Q: The target is a universal stress protein from Burkholderiales: MKILLAVDDSPFSKHMLAYLAAHAEWFNPANDYTVLHCITPLPNGLAPLLDAAQTRAREEAEAQAVFAPLRVFLERHQIKPSFVHEVGHPASAITGLAQRGGFDLVMVGSRGHGALGSLVLGSTATKVLALSKVPVLIIRHDERHASARV

The starting binder is this nanobody: QVQLQESGGGLVQPGGSLRLSCAASGFTFSRYTMNWVRQAPGEGREWVSEISSGGTYALYADSVKGRFTIARDNVKNTLYLLMDSLKSDDTAVYYCARDGRVNRGDHGDHFSWGQGTQVTVSS

Co-folded model of the target and the binder:
């Protein structure tokens, strides 16, 4: 299977990958995994101040900061994904790549970096469900349930 | 309601050092990438440096690389620019700016910037 794993620097992305690693019976390590991080475009007030090389350096630095700990974790569990980043809005980038890349499944956490309070699903997960033509698996984090699985 | 207040500018001799500060309020400082931008007299604004929300990476314009250090204190909600080996070309007003979500109603540069702090490098 080709599986797209949408990630950011939040604990929900780390929990999703831990769930994947803990359930090798469902998620074969030999599947074709791609880890995607979506980088929000520079604000209009800053974008004109950076040239193309500086803009690319920002994008690369953010991507490597997100990917570095995840690479270590996934390698420990014998999962060797492709890592890709894109600039844009997360839901559009995720669903766009899933379709044009021929993915069989999209996996997302229930919330992301910007999620606060009592929301059950973050805006990205909600929009991916609405827009995706590819099956979507949402991995929810339950702190009480996760603690009980020691 | 974003507020950014720069301080620490002044007059220094070439080769001197300064530390700029930017006090931030009205938003969750630790969730945002922060930037320093400068404007010399009669010139456009120049991007200087960036630091990620957690301080995991920093980037610099070529003109300041190796001389300036960006830092942040997420407990005090404060951004810093440590400037060493100052040159006359560094004379400018220095602004801190928040990287983050921009509303469609953005009406120019002033909503993301503080008042600035003047740095003057002169013998």

How does it sit on the target?

A: Nothing here is measured in a lab; both the structures and the effects of changes are computed predictions. Numbering runs sequentially along each chain, not by an antibody scheme.

The binder's framework residues V37, R45 and W47 gather around target L49, with W47 also reaching target L50 and Q54. Binder E50 and D99 form salt bridges with target R58. In CDR2, Y57 and L59 lie along the target helix carrying R58, A61 and E62, while R31 in CDR1 hydrogen-bonds to the backbone of target H113.

Q: What happens with Y57F in CDR2 and D106I in CDR3?

A: The predicted effect is strongly negative. Binder Y57 rests against target A61 and E62, and D106 has no consistent partner. The changes remove a hydroxyl and trade a charge for a greasy side chain, but the design cannot be placed reliably, so contacts do not show which matters.

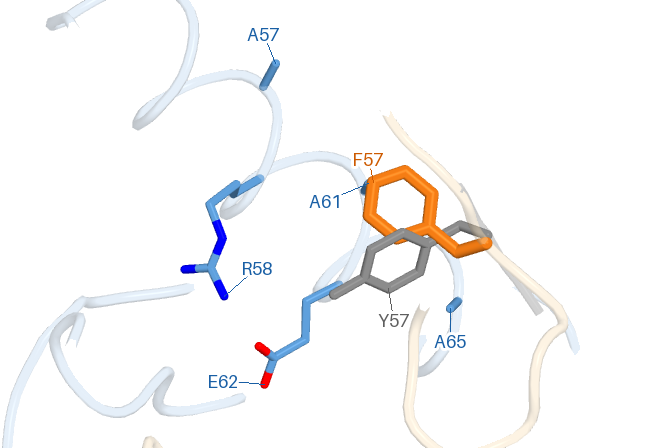
Y57F overlaid on the baseline pose near target A57, R58, A61, E62 and A65, with the old side chain gray, the new one orange and target residues blue. Only one of the repeated predictions is pictured each time, with dashes for its possible hydrogen bonds; only those that persist from model to model count as bonds in the text.

Q: What about Y57N with D99W in CDR3?

A: This has a large negative predicted effect. It gives up both the ring against the target helix and the acid paired with target R58. Either loss could matter, though no dependable pose emerges to check.

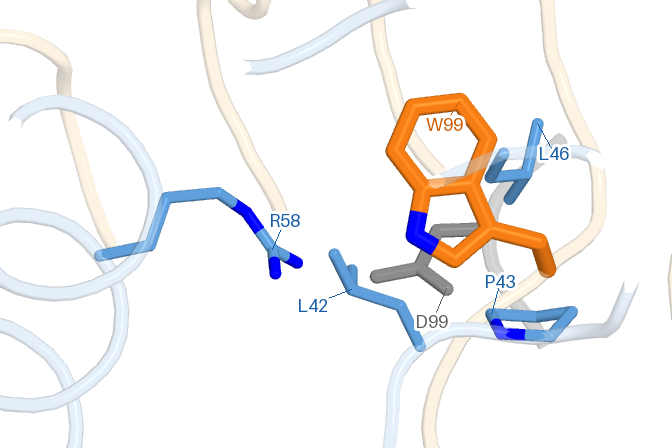
D99W beside target L42, P43, L46 and R58.

Q: And T56W alone, in CDR2?

A: Its predicted effect is negative. Binder T56 only grazes target A65, and with tryptophan the binding position becomes uncertain. This edge of the interface may lack room for a large ring.

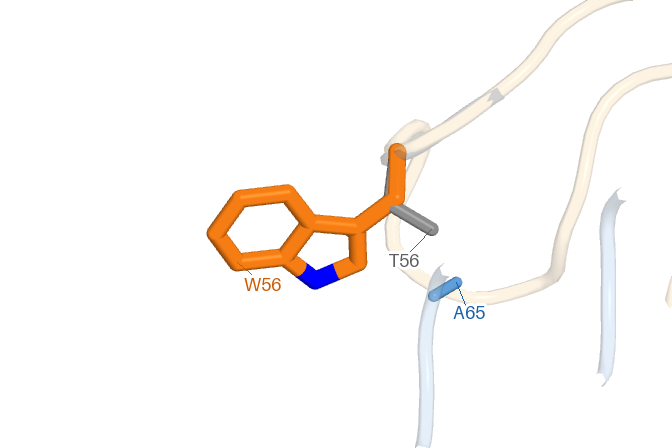
T56W overlaid on the baseline pose near target A65.

Q: What does reversing a CDR1 charge with R31D do?

A: The predicted effect is positive, and this design becomes the baseline. The arginine's hydrogen bond to target H113 goes, the aspartate only brushes that residue, and the binder shifts. The gain may come from the new seating as a whole more than from any contact at this position.

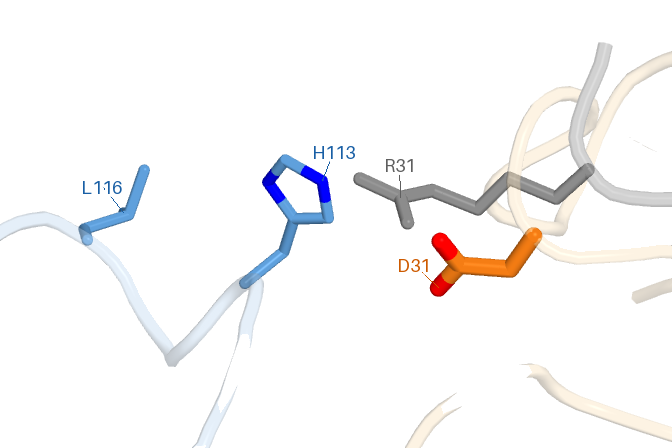
R31D with target H113 and L116.

Q: On that baseline, how do Y57R and L59F fare?

A: They have a strongly negative predicted effect. In the baseline, binder Y57 covers target A61, E62 and A65, while L59 meets target R58 and A61. The new design has no trustworthy placement. A positive charge near target R58 or a bulkier neighbor could plausibly spoil the fit.

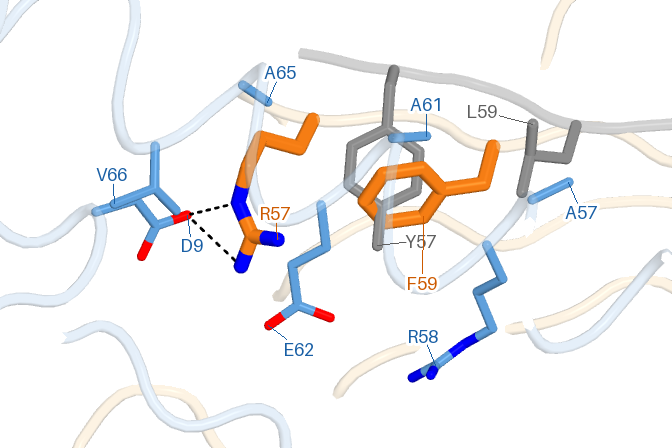
Y57R and L59F near target R58, A61, E62 and A65.

Q: What about R104G and D109E, both in CDR3?

A: Together their predicted effect is negative. Binder R104 sits near the like charge of target R111; glycine removes that pairing and lightly touches target S123 and T124. However, binder D109 contacts target P43 and hydrogen-bonds to the backbone of target N44, and the longer glutamate holds neither. Binder R101 also leaves target T40, although binder W113 gains target G45. The lost loop contacts may outweigh any electrostatic relief.

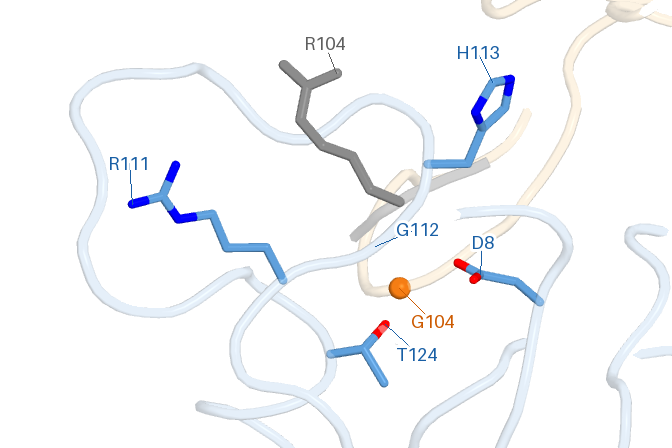
R104G near target D8, R111, H113 and T124.

Q: Suppose Y57N is paired with L59Y?

A: The prediction is a large negative effect. These changes shrink one side chain facing target A61 and enlarge the other, and no convincing pose results. A ring at binder position 59 apparently cannot stand in for the one at 57.

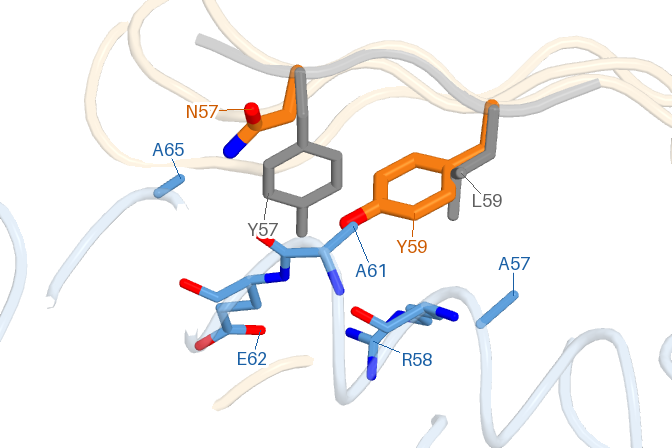
L59Y and Y57N overlaid on the baseline pose near target A57, R58, A61, E62 and A65.

Q: How about G100E with D109G in CDR3?

A: The predicted effect is strongly negative. Binder G100 skims target P43, where glutamate might crowd the loop, and D109G deletes the side chain that bonds to target N44. With the placement unresolved, both explanations remain inferences.

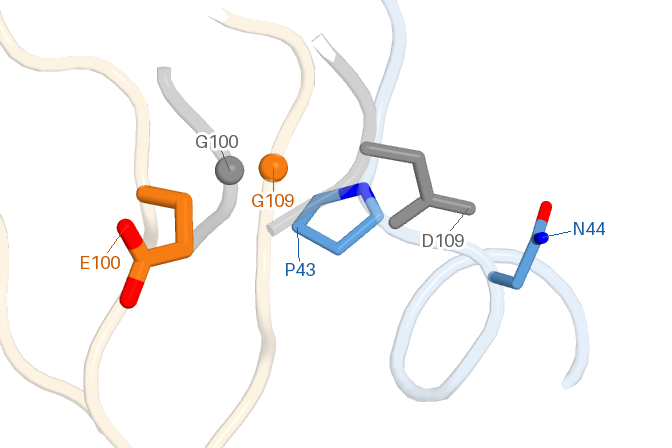
D109G and G100E beside target P43 and N44.

Q: And L59Y combined with R104G?

A: That design shows a large negative predicted effect. It replaces the leucine against target R58 and A61 and the arginine near target R111, leaving no reliable pose. R104G also appears in a milder loss, so suspicion leans toward L59Y, but neither change is isolated.

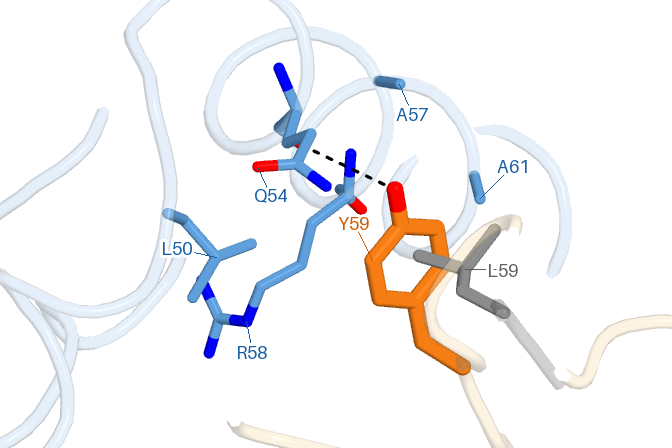
L59Y among target L50, Q54, A57, R58 and A61.

Q: Back in CDR1, what does D31L do?

A: Its predicted effect is strongly negative. Binder D31 hardly contacts target H113, so local contacts do not explain why leucine leaves the pose uncertain. Since aspartate beats both arginine and leucine, the position may favor a small acidic residue, beyond simply losing a positive charge.

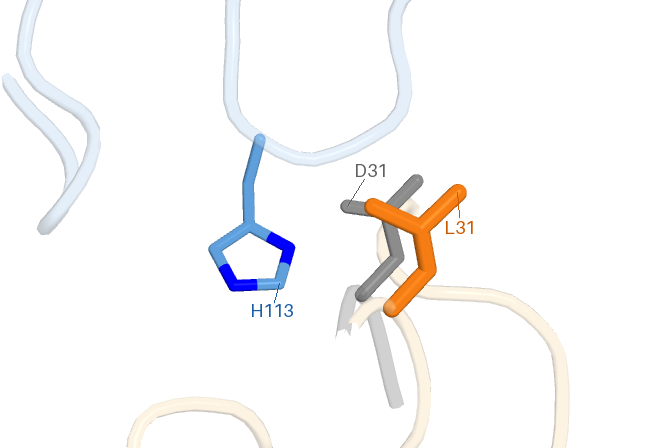
D31L beside target H113.

Q: What about R101Y in CDR3?

A: A large negative effect is predicted. Both side chains lean on target T40, and tyrosine removes a positive charge near target R58. Binder Y57 even gains a hydrogen bond to target E62. These contacts do not account for the loss.

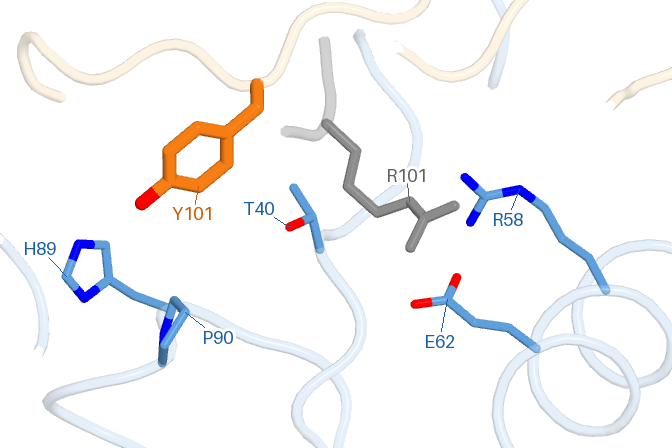
R101Y near target T40, R58, E62, H89 and P90.

Q: And G105S, in the same loop?

A: The predicted effect is about neutral, so the baseline stays. The residue's backbone hydrogen bond moves from target T124 to S123, and binder Y57 loses touch with target A65. One backbone bond seems to substitute for the other.

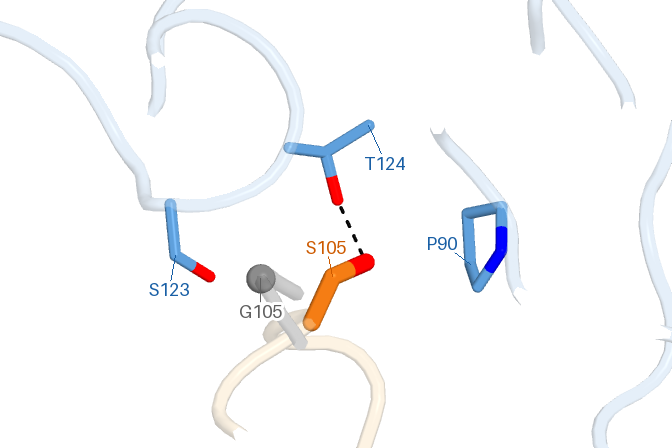
G105S with target P90, S123 and T124.

Q: What if G105L comes with D99E?

A: Then the predicted effect is strongly negative. Baseline D99 fits against target P43 and L46 while pairing with target R58, and binder G105 bonds to target T124. The design has no credible pose. A longer acid or a bulky leucine could disturb CDR3, but their roles cannot be separated.

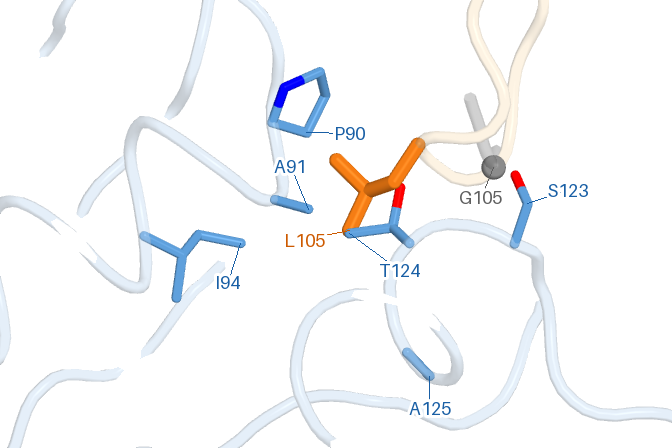
G105L overlaid on the baseline pose near target P90, I94, S123 and T124.

Q: How do S53R in CDR2 and F111V in CDR3 turn out?

A: Their predicted effect is positive, and both join R31D in the baseline. Binder S53 scarcely reaches target D9, whereas the longer, positively charged arginine forms a salt bridge with it and also rests against and hydrogen-bonds to target H113. Valine keeps the phenylalanine's contacts with target P43, G45 and L46. The new polar contacts are a plausible cause, though either change could contribute.

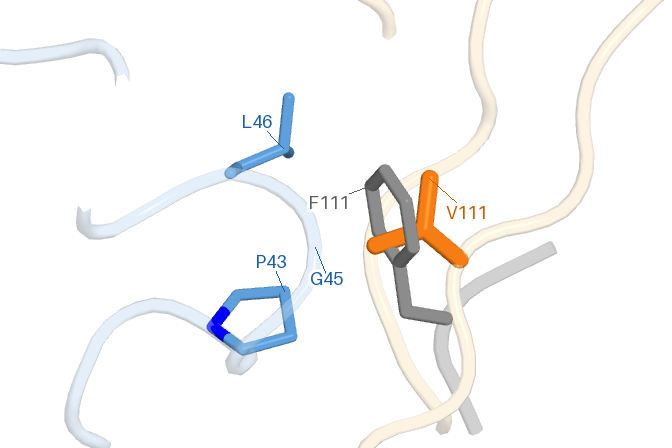
F111V against target P43, G45 and L46.

Q: What about N35W in CDR1 with Y57H?

A: This pair has a negative predicted effect. Binder N35 touches target L46, and tryptophan extends that to L42, L49 and L50, but histidine keeps only target A65 of the tyrosine's partners. The binder shifts: its R101 gains target P41, L42 and P43, while its R45 and W47 lose target L49 and its D99 loses target P43. The added hydrophobic contact seems to come at the expense of existing packing.

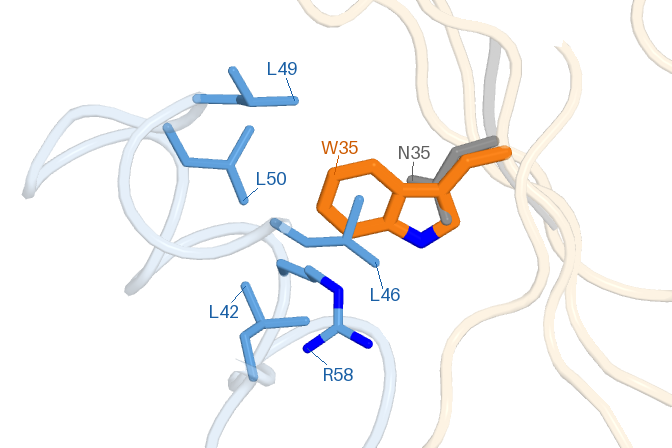
N35W among target L42, L46, L49, L50 and R58.

Q: And V102H with H110D, both in CDR3?

A: The predicted effect is positive, and both enter the baseline. Binder V102 grazes target H113 and G114, while histidine finds no lasting partner. Binder H110 has none either, and aspartate just reaches target P43. Binder D99 also loses its salt bridge to target R58, so the contacts leave this gain unexplained.

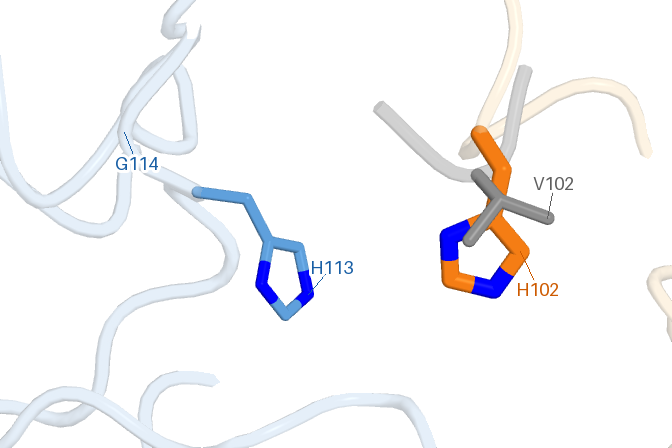
V102H near target H113 and G114.

Q: Which design comes out best overall?

A: The one carrying R31D, S53R, V102H, H110D and F111V. Their combined predicted effect relative to the start is strongly positive, and the interface is modelled with confidence. Its sequence is: QVQLQESGGGLVQPGGSLRLSCAASGFTFSDYTMNWVRQAPGEGREWVSEISRGGTYALYADSVKGRFTIARDNVKNTLYLLMDSLKSDDTAVYYCARDGRHNRGDHGDDVSWGQGTQVTVSS

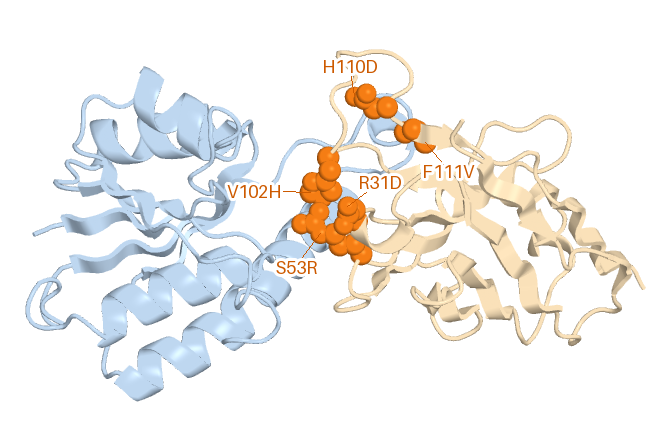
The whole final complex, with the target pale blue, the binder pale orange and side chains that differ from the start as orange spheres.

Q: What does this target want from a binder?

A: The predictions favor hydrophobic packing flanked by complementary charges. Binder V37, R45 and W47 surround target L49, while binder N35, D99 and V111 meet target L46; a compact hydrophobic side chain suffices at 111. Along the target helix, they favor tyrosine at binder position 57 and leucine at 59, although every replacement there comes with a second change.

The modelled salt bridges call for an acid at binder position 50 facing target R58, and arginines at 53 and 101 facing target D9 and E62. Binder R101 also bonds to the backbone of target T40, and binder R104 to target S123. Aspartate is favored at binder position 31 despite little direct contact.

Single changes in the binder argue against leucine at 31, tryptophan at 56 and tyrosine at 101. Less directly, paired changes argue against added bulk at 35, 59, 99, 100 and 105, and against replacing D109. Extra contacts alone do not ensure better predicted binding.